The starting design is a 123-residue nanobody modelled against the HTH-type transcriptional repressor YvoA from Eubacteriales. Nothing here is measured in a lab: structures and outcomes alike are computed predictions.

Target: MFSLRLQGGIPLSEQLEARIAELIIGGEMAENEKLPAVREVAKALTINPNTVQKTYRQLEQRGLIYSLPGKGSYVAERSQYSSAVLEKATEEFCKAVEDGVKSGLTGEMMKAAVDAVINKEGKV

Starting binder: EVQLVESGGGLVQPGGSLTLSCAASGFTFSNKNMAWYRQAPGKKRELVAGITSSGMTDYMDSVKGRFTISRDNAKNSVYLQMNSLRAEDTAVYYCATALNDDDDDDDSDNLLWGQGTLVTVSS

In silico complex, binder last:
């Protein structure tokens, strides 16, 4: 069952969506793995079932899960969502590069920053 | 006016084939996930195959490789091609969908159902 530490000021459905998306994208949930039923999640987290329903609909709209009538919801195959996730990440990265150029960063400076970030992520 | 109508059932020998059809009317078909269920006498309804609005398919283990679900959005129809039929495939087959977009329900009692079409596989 999903574990979730709720924070004030952020809608519950957004917090739950972000947590489930992390599990799917990070590979902790397998392709075609069955998600818990809406009522089971709502009961376990002591939240309104409508919040869980909204969360699952949002995940399906993003292509991270799919639903079958009367069978519930499942993790989508990685090929369905990895392209969209990578495309969005690339767009955001390119925008940051554009902003850097406008602020005076050179290609060498930006390549060094990329290398530094990648090395830091690998070393924790 | 909202309805699902199954057809194509009948009597067939083991190893035979049938194609079931389900015609939908009264709702927007192209954005609905669709399923075929079956119910043998004295048994619960069970999911046989499902197809999402984007065309992804899923099958129960005992029918994989023998049954193929497909859809034709221009005809508002979903199909079940059944090959290599066995006696245990004898059942009433039902087409189903969830009309409520917010209803991520693993309880089949809330689905829209057709009237069913009987498939009898008899040696």
């Amino acid at each position: 069952m999903f574990s979730l530490r709720l924070q004030g000021g952020i809608p519950l459905s957004e917090q739950l969506e972000a947590r489930i998306a992390e599990l799917i994208i990070g590979g902790e949930m397998a392709e075609n793995e069955k998600l818990p039923a809406v009522r089971e999640v709502a009961k376990a987290l002591t939240i309104n079932p409508n919040t869980v329903q909204k969360t699952y609909r949002q995940l399906e709209q993003r292509g991270l899960i799919y639903s079958l009538p009367g069978k519930g919801s499942y993790v989508a195959e990685r090929s369905q969502y990895s392209s969209a996730v990578l495309e969005k990440a690339t767009e955001e990265f390119c925008k940051a590069v554009e902003d850097g150029v406008k602020s005076g960063l050179t290609g060498e400076m930006m390549k060094a920053a990329v290398d530094a970030v990648i090395n830091k992520e690998g070393k924790v | 006016e909202v309805q699902l109508v199954e057809s194509g059932g009948g009597l067939v020998q083991p190893g035979g084939s049938l194609t079931l059809s389900c015609a939908a009317s009264g709702f927007t078909f192209s954005n609905k996930n669709m399923a075929w269920y079956r119910q043998a006498p004295g048994k619960k309804r069970e999911l046989v195959a499902g197809i999402t609005s984007s065309g992804m398919t899923d099958y129960m283990d005992s029918v994989k490789g023998r049954f193929t679900i497909s859809r034709d959005n221009a005809k508002n129809s979903v199909y079940l091609q059944m090959n290599s039929l066995r006696a245990e495939d004898t059942a009433v087959y039902y087409c189903a969908t969830a009309l409520n977009d917010d209803d991520d329900d693993d309880d089949s009692d809330n689905l829209l159902w057709g009237q069913g079409t009987l498939v009898t596989v008899s040696s």

Numbering runs sequentially along each chain, not by an antibody scheme. The binder sits around the target's Tyr66 to Lys71 stretch, a strand leading into a loop. Target Pro69 is surrounded by Asn33 and Ala35 of CDR1, framework Tyr37 and Leu111 of CDR3, while framework Leu47 meets target Lys71. In CDR2, Thr52 and Met56 rest against target Tyr66, and Asp58 against target Leu68. Each mutant is compared with the parent, meaning the best design so far.

## D104F

Asp104 in CDR3 only grazes target Ser67 and Gly72. According to the prediction, the D104F mutant binds far better than the starting design, and it becomes the parent.

Phe104 lies against target Val38, Gln53, Tyr56, Arg57 and Ser67. The ring probably buries nonpolar surface that a short, charged aspartate cannot cover. Nearby, binder Asp105 gains a backbone hydrogen bond with target Gly72.

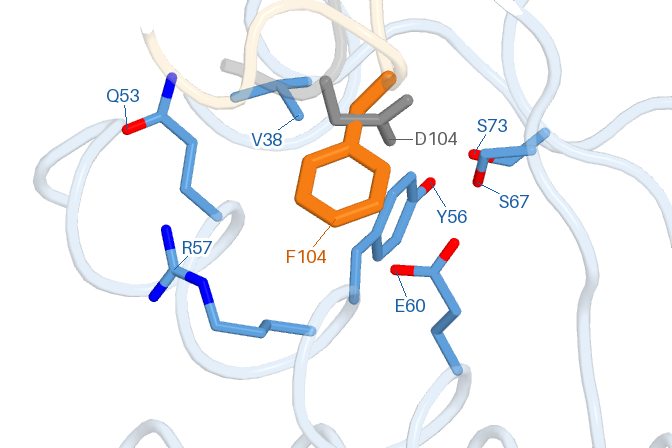
D104F near target Val38, Gln53, Tyr56 and Arg57, with the old side chain gray, the new one orange and target residues blue. Only one of the repeated predictions is pictured each time, with dashes for its possible hydrogen bonds; the text follows the consensus of the predictions, so the two can differ.

## I51L and D105I

Ile51 in CDR2 hardly reaches target Leu68, and Asp105 in CDR3 makes that backbone bond to Gly72. With I51L and D105I together, predicted affinity falls sharply, and the parent stays.

The mutant cannot be placed reliably on the target, so there are no contacts to explain the drop. A branched isoleucine might disturb the loop beside Phe104, but neither substitution is tested alone.

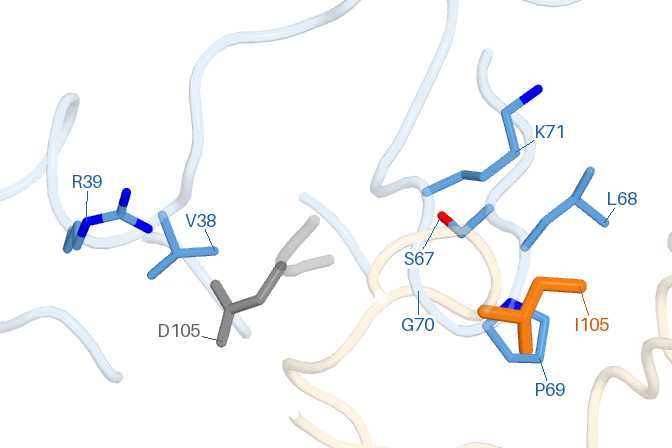
D105I laid onto the parent's pose, near target Val38, Arg39 and Ser67 to Lys71.

## D58H

Asp58 in CDR2 leans on target Leu68. Should D58H be adopted, the target is expected to be held more tightly, so this substitution is carried forward.

His58 touches both Tyr66 and Leu68 on the target strand, and elsewhere binder Asp103 replaces Asp101 in a salt bridge with target Arg57. A plausible reading is that this aromatic and aliphatic patch prefers a neutral neighbor to a carboxylate, which is costly to strip of water.

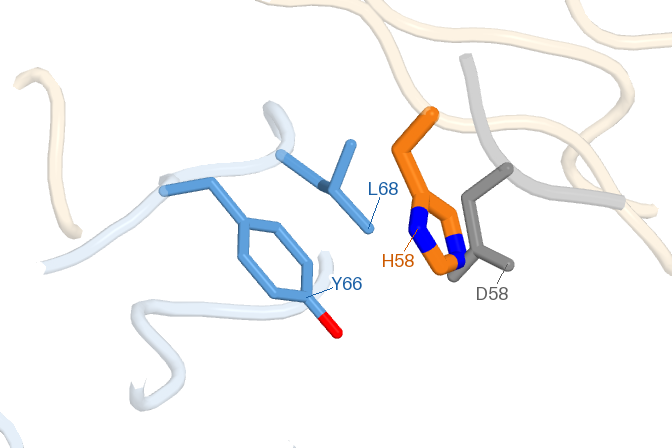
D58H beside target Tyr66 and Leu68.

## H58A and D103A

His58 covers target Tyr66 and Leu68, while Asp103 in CDR3 pairs with target Arg57. Under H58A and D103A, computed affinity does not move appreciably, and the parent is kept.

Ala58 retains only Leu68, and the salt bridge disappears. Unless the two substitutions offset each other, neither the histidine ring nor that charge pair seems essential.

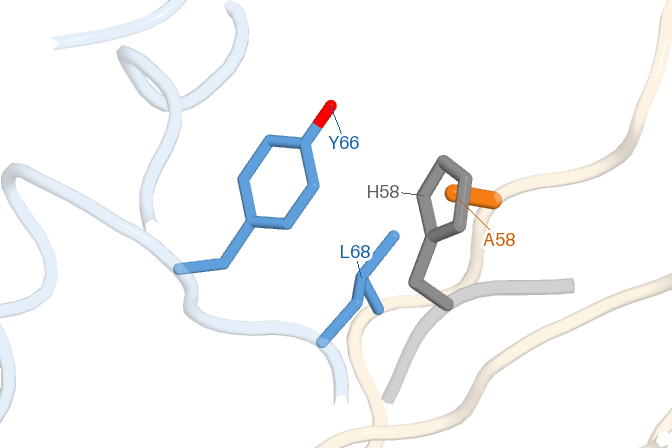
H58A beside target Tyr66 and Leu68.

## F104I

Binder Phe104 sits among target Val38, Gln53, Tyr56, Arg57 and Ser67. The predicted verdict on F104I is a binder likely looser than the parent, so phenylalanine stays.

Ile104 merely brushes Val38 and Gln53, and CDR3 loses salt bridges to target Arg57 and Arg39. Being hydrophobic is apparently not enough here: the site seems to need the reach and flat face of a ring.

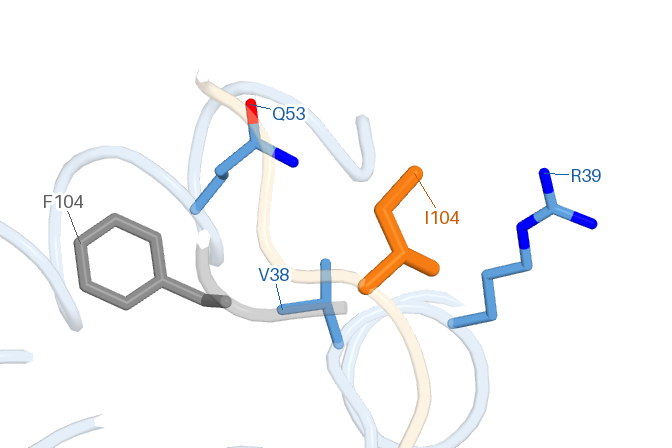
F104I near target Val38, Arg39 and Gln53, with the parent laid onto the mutant's pose.

## M56R and F104D

Met56 in CDR2 contacts target Gly63 and Tyr66, and Phe104 occupies its site against the target helices. In this binder, M56R with F104D greatly reduces predicted binding, and neither is kept.

Arg56 touches target Tyr66 and forms a salt bridge with Glu77, while Asp104 forms one with target Arg39. The new charge pairs do not rescue the mutant. Losing the ring is the likeliest cause, given the effect of D104F alone, though Arg56 may contribute.

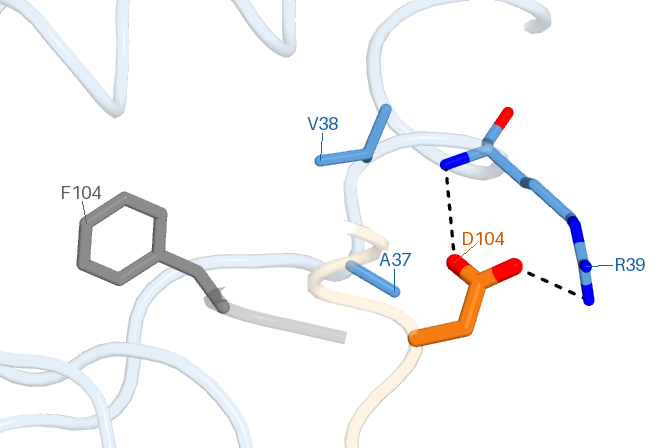
F104D near target Ala37, Val38 and Arg39, with the parent laid onto the mutant's pose.

## H58N

Binder His58 lies across target Tyr66 and Leu68. According to the prediction, the H58N mutant binds about as well as the parent, which stays.

Asn58 keeps both contacts. Asparagine is nearly the shape of aspartate but uncharged, which suggests that D58H helps mainly by removing a negative charge.

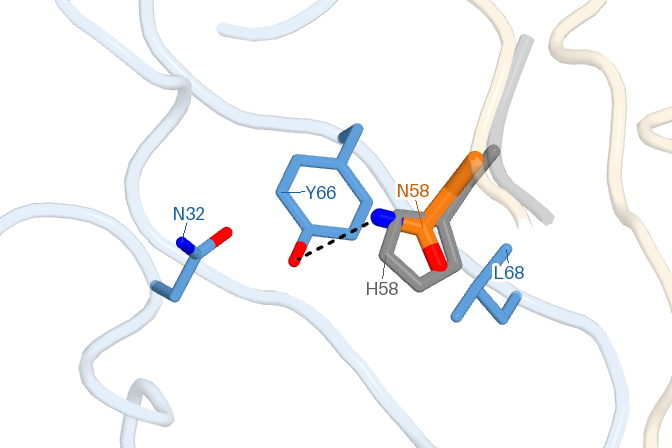
H58N with target Asn32, Tyr66 and Leu68.

## D102Y

Asp102 in CDR3 makes only glancing contact with target Gln53. With D102Y, modelled affinity holds steady, and the substitution is not taken up.

Tyr102 likewise just skims Gln53. An aromatic ring seems to offer little unless the loop points it at a surface it can cover.

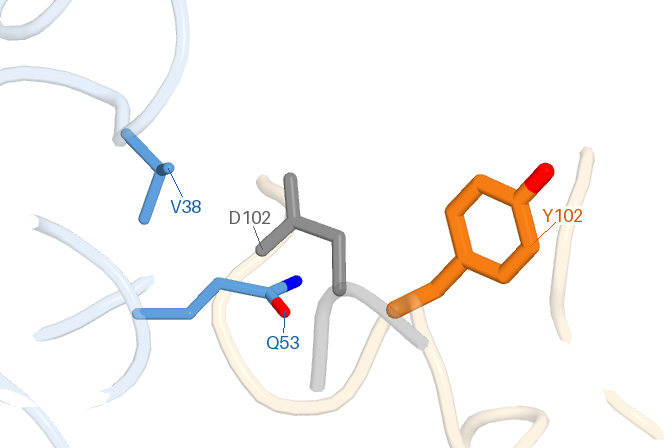
D102Y near target Val38 and Gln53.

## A98M

Ala98, at the base of CDR3, is just within reach of target Pro69. Should A98M be adopted, the target is predicted to be held about equally tightly, so alanine remains.

Met98 does settle against Pro69. Several binder residues already surround that proline, which may be why another contact adds so little.

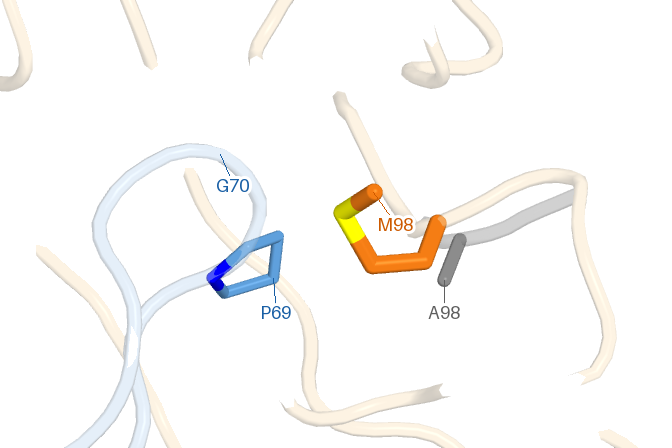
A98M beside target Pro69 and Gly70.

## M56Y and S108E

Met56 in CDR2 touches target Gly63 and Tyr66, and Ser108 in CDR3 grazes target Gly70. Under M56Y and S108E, predicted affinity moves upward, and the double mutant becomes the parent.

Binder Tyr56 fits against target Tyr66, Ala76 and Gln80 and hydrogen bonds to the backbone of Glu77. Glu108 rests on target Gly70 and forms a salt bridge with Lys71. Both look useful, but they arrive together, so the gain cannot be assigned to either.

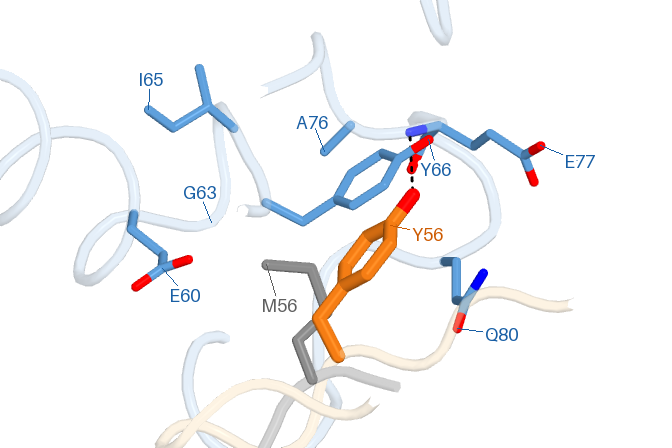
M56Y among target Tyr66, Ala76, Glu77 and Gln80.

## D106G

Asp106 in CDR3 forms a salt bridge with target Lys34 and leans on Lys71. For D106G, the computed verdict is a binder likely on par with the parent, so aspartate is retained.

Gly106 makes little contact, but binder Phe104 gains backbone hydrogen bonds with target Ser73, and binder Asp102 pairs with target Arg57. The loop may resettle enough to make up for the lost bridge.

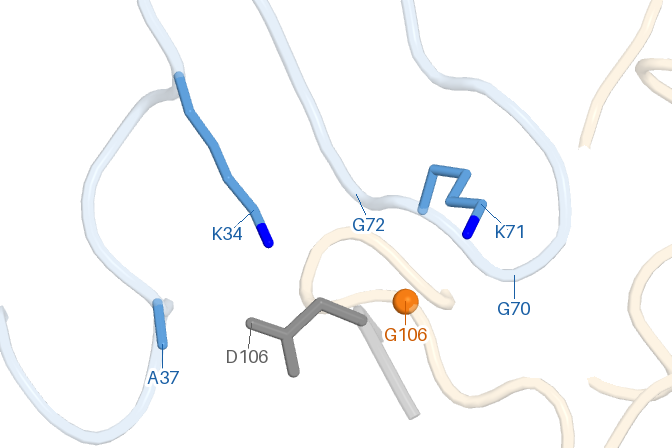
D106G near target Lys34, Gly70, Lys71 and Gly72.

## H58D

In the current parent, His58 touches target Tyr66 and Leu68 and also hydrogen bonds to Tyr66. In this binder, H58D reduces predicted binding, and histidine stays.

Asp58 keeps only Leu68, and binder Thr52 loses target Glu60 and Tyr66. Since asparagine is tolerated in the earlier parent, as is alanine alongside D103A, the charge is a likelier culprit than the missing ring.

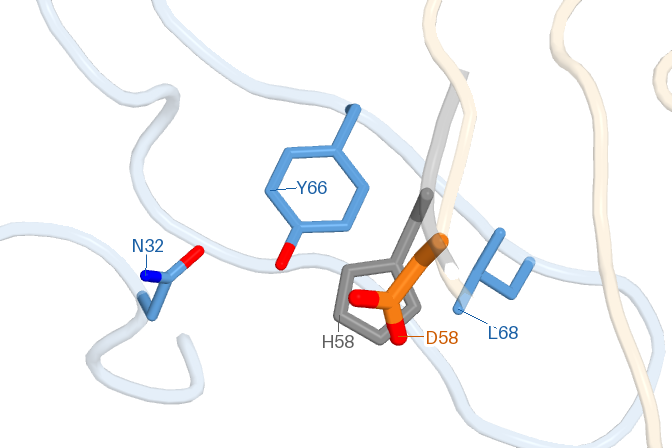
H58D with target Asn32, Tyr66 and Leu68.

## Y56I

Binder Tyr56 contacts target Tyr66, Ala76 and Gln80 and bonds to the Glu77 backbone. According to the prediction, the Y56I mutant binds worse than the parent, and it is dropped.

Ile56 scarcely reaches Tyr66 and Gln80, and binder Asn33 loses its hydrogen bond to the backbone of target Ser67. Isoleucine is probably too short to span this site, and it has no hydroxyl to offer.

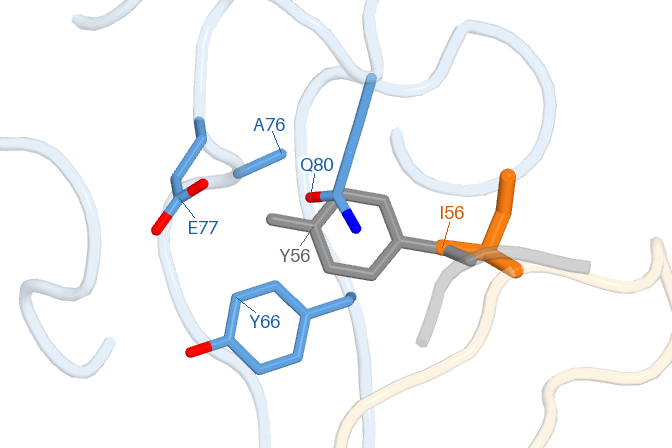
Y56I among target Tyr66, Ala76, Glu77 and Gln80.

## Y56R

The same binder tyrosine, spanning target Tyr66, Ala76, Glu77 and Gln80, now becomes arginine. With Y56R, modelled affinity falls, so tyrosine is kept.

Arg56 only skirts target Glu60 to Gly63 and Gln80, without the Glu77 salt bridge seen in the earlier double mutant. Length and a charge complementary to nearby glutamates apparently cannot replace a well-seated ring.

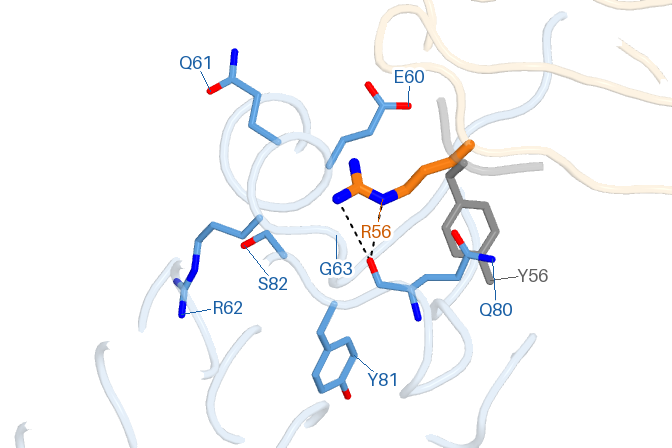
Y56R near target Glu60 to Gly63 and Gln80 to Ser82.

## A98L

Binder Ala98 sits at the fringe of target Pro69. Should A98L be adopted, the expected hold on the target is about the same, and the parent stands.

Leu98 makes fuller contact with Pro69, as methionine does. There appears to be room for a larger hydrophobic side chain here, but no clear reward.

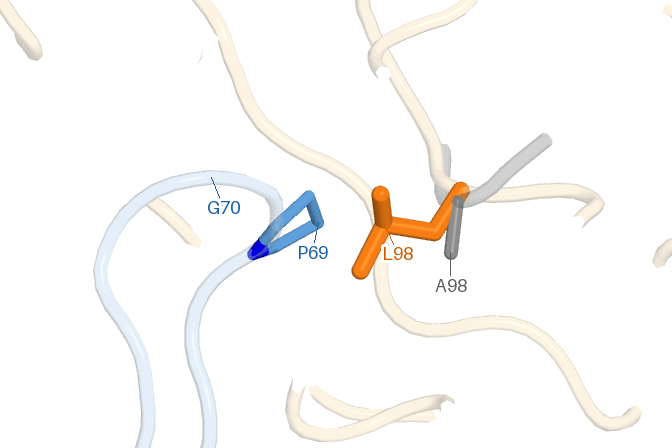
A98L beside target Pro69 and Gly70.

## The best design and what the predictions favor

The best design carries M56Y, D58H, D104F and S108E. It is predicted to bind far better than the start, with moderate confidence in the modelled interface.

Final binder: EVQLVESGGGLVQPGGSLTLSCAASGFTFSNKNMAWYRQAPGKKRELVAGITSSGYTHYMDSVKGRFTISRDNAKNSVYLQMNSLRAEDTAVYYCATALNDDDFDDDEDNLLWGQGTLVTVSS

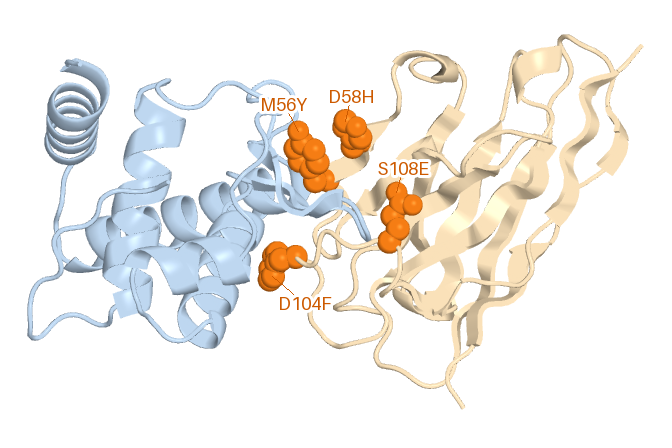
The final complex, with the target pale blue, the binder pale orange and side chains that differ from the start as orange spheres.

Above all, the predictions favor an aromatic ring at binder position 104, against target Tyr56, Arg57 and Ser67. Isoleucine does worse there, and aspartate far worse. At binder position 56, they favor tyrosine over isoleucine or arginine, reaching from target Tyr66 to the Glu77 backbone. At position 58, they favor a neutral side chain such as histidine or asparagine beside target Tyr66 and Leu68, with aspartate the one to avoid.

Binder Glu108 suits target Lys71, though its own contribution is unresolved. Binder Asn33, Ala35, Tyr37, Leu47 and Leu111 hold the target's Pro69 to Lys71 loop, but none is varied, so their requirements are unknown. Extra bulk at binder position 98 or 102 brings no predicted gain, and the salt bridges from 103 and 106 appear dispensable. On this surface, the predictions reward well-placed aromatic rings more consistently than added charge pairs.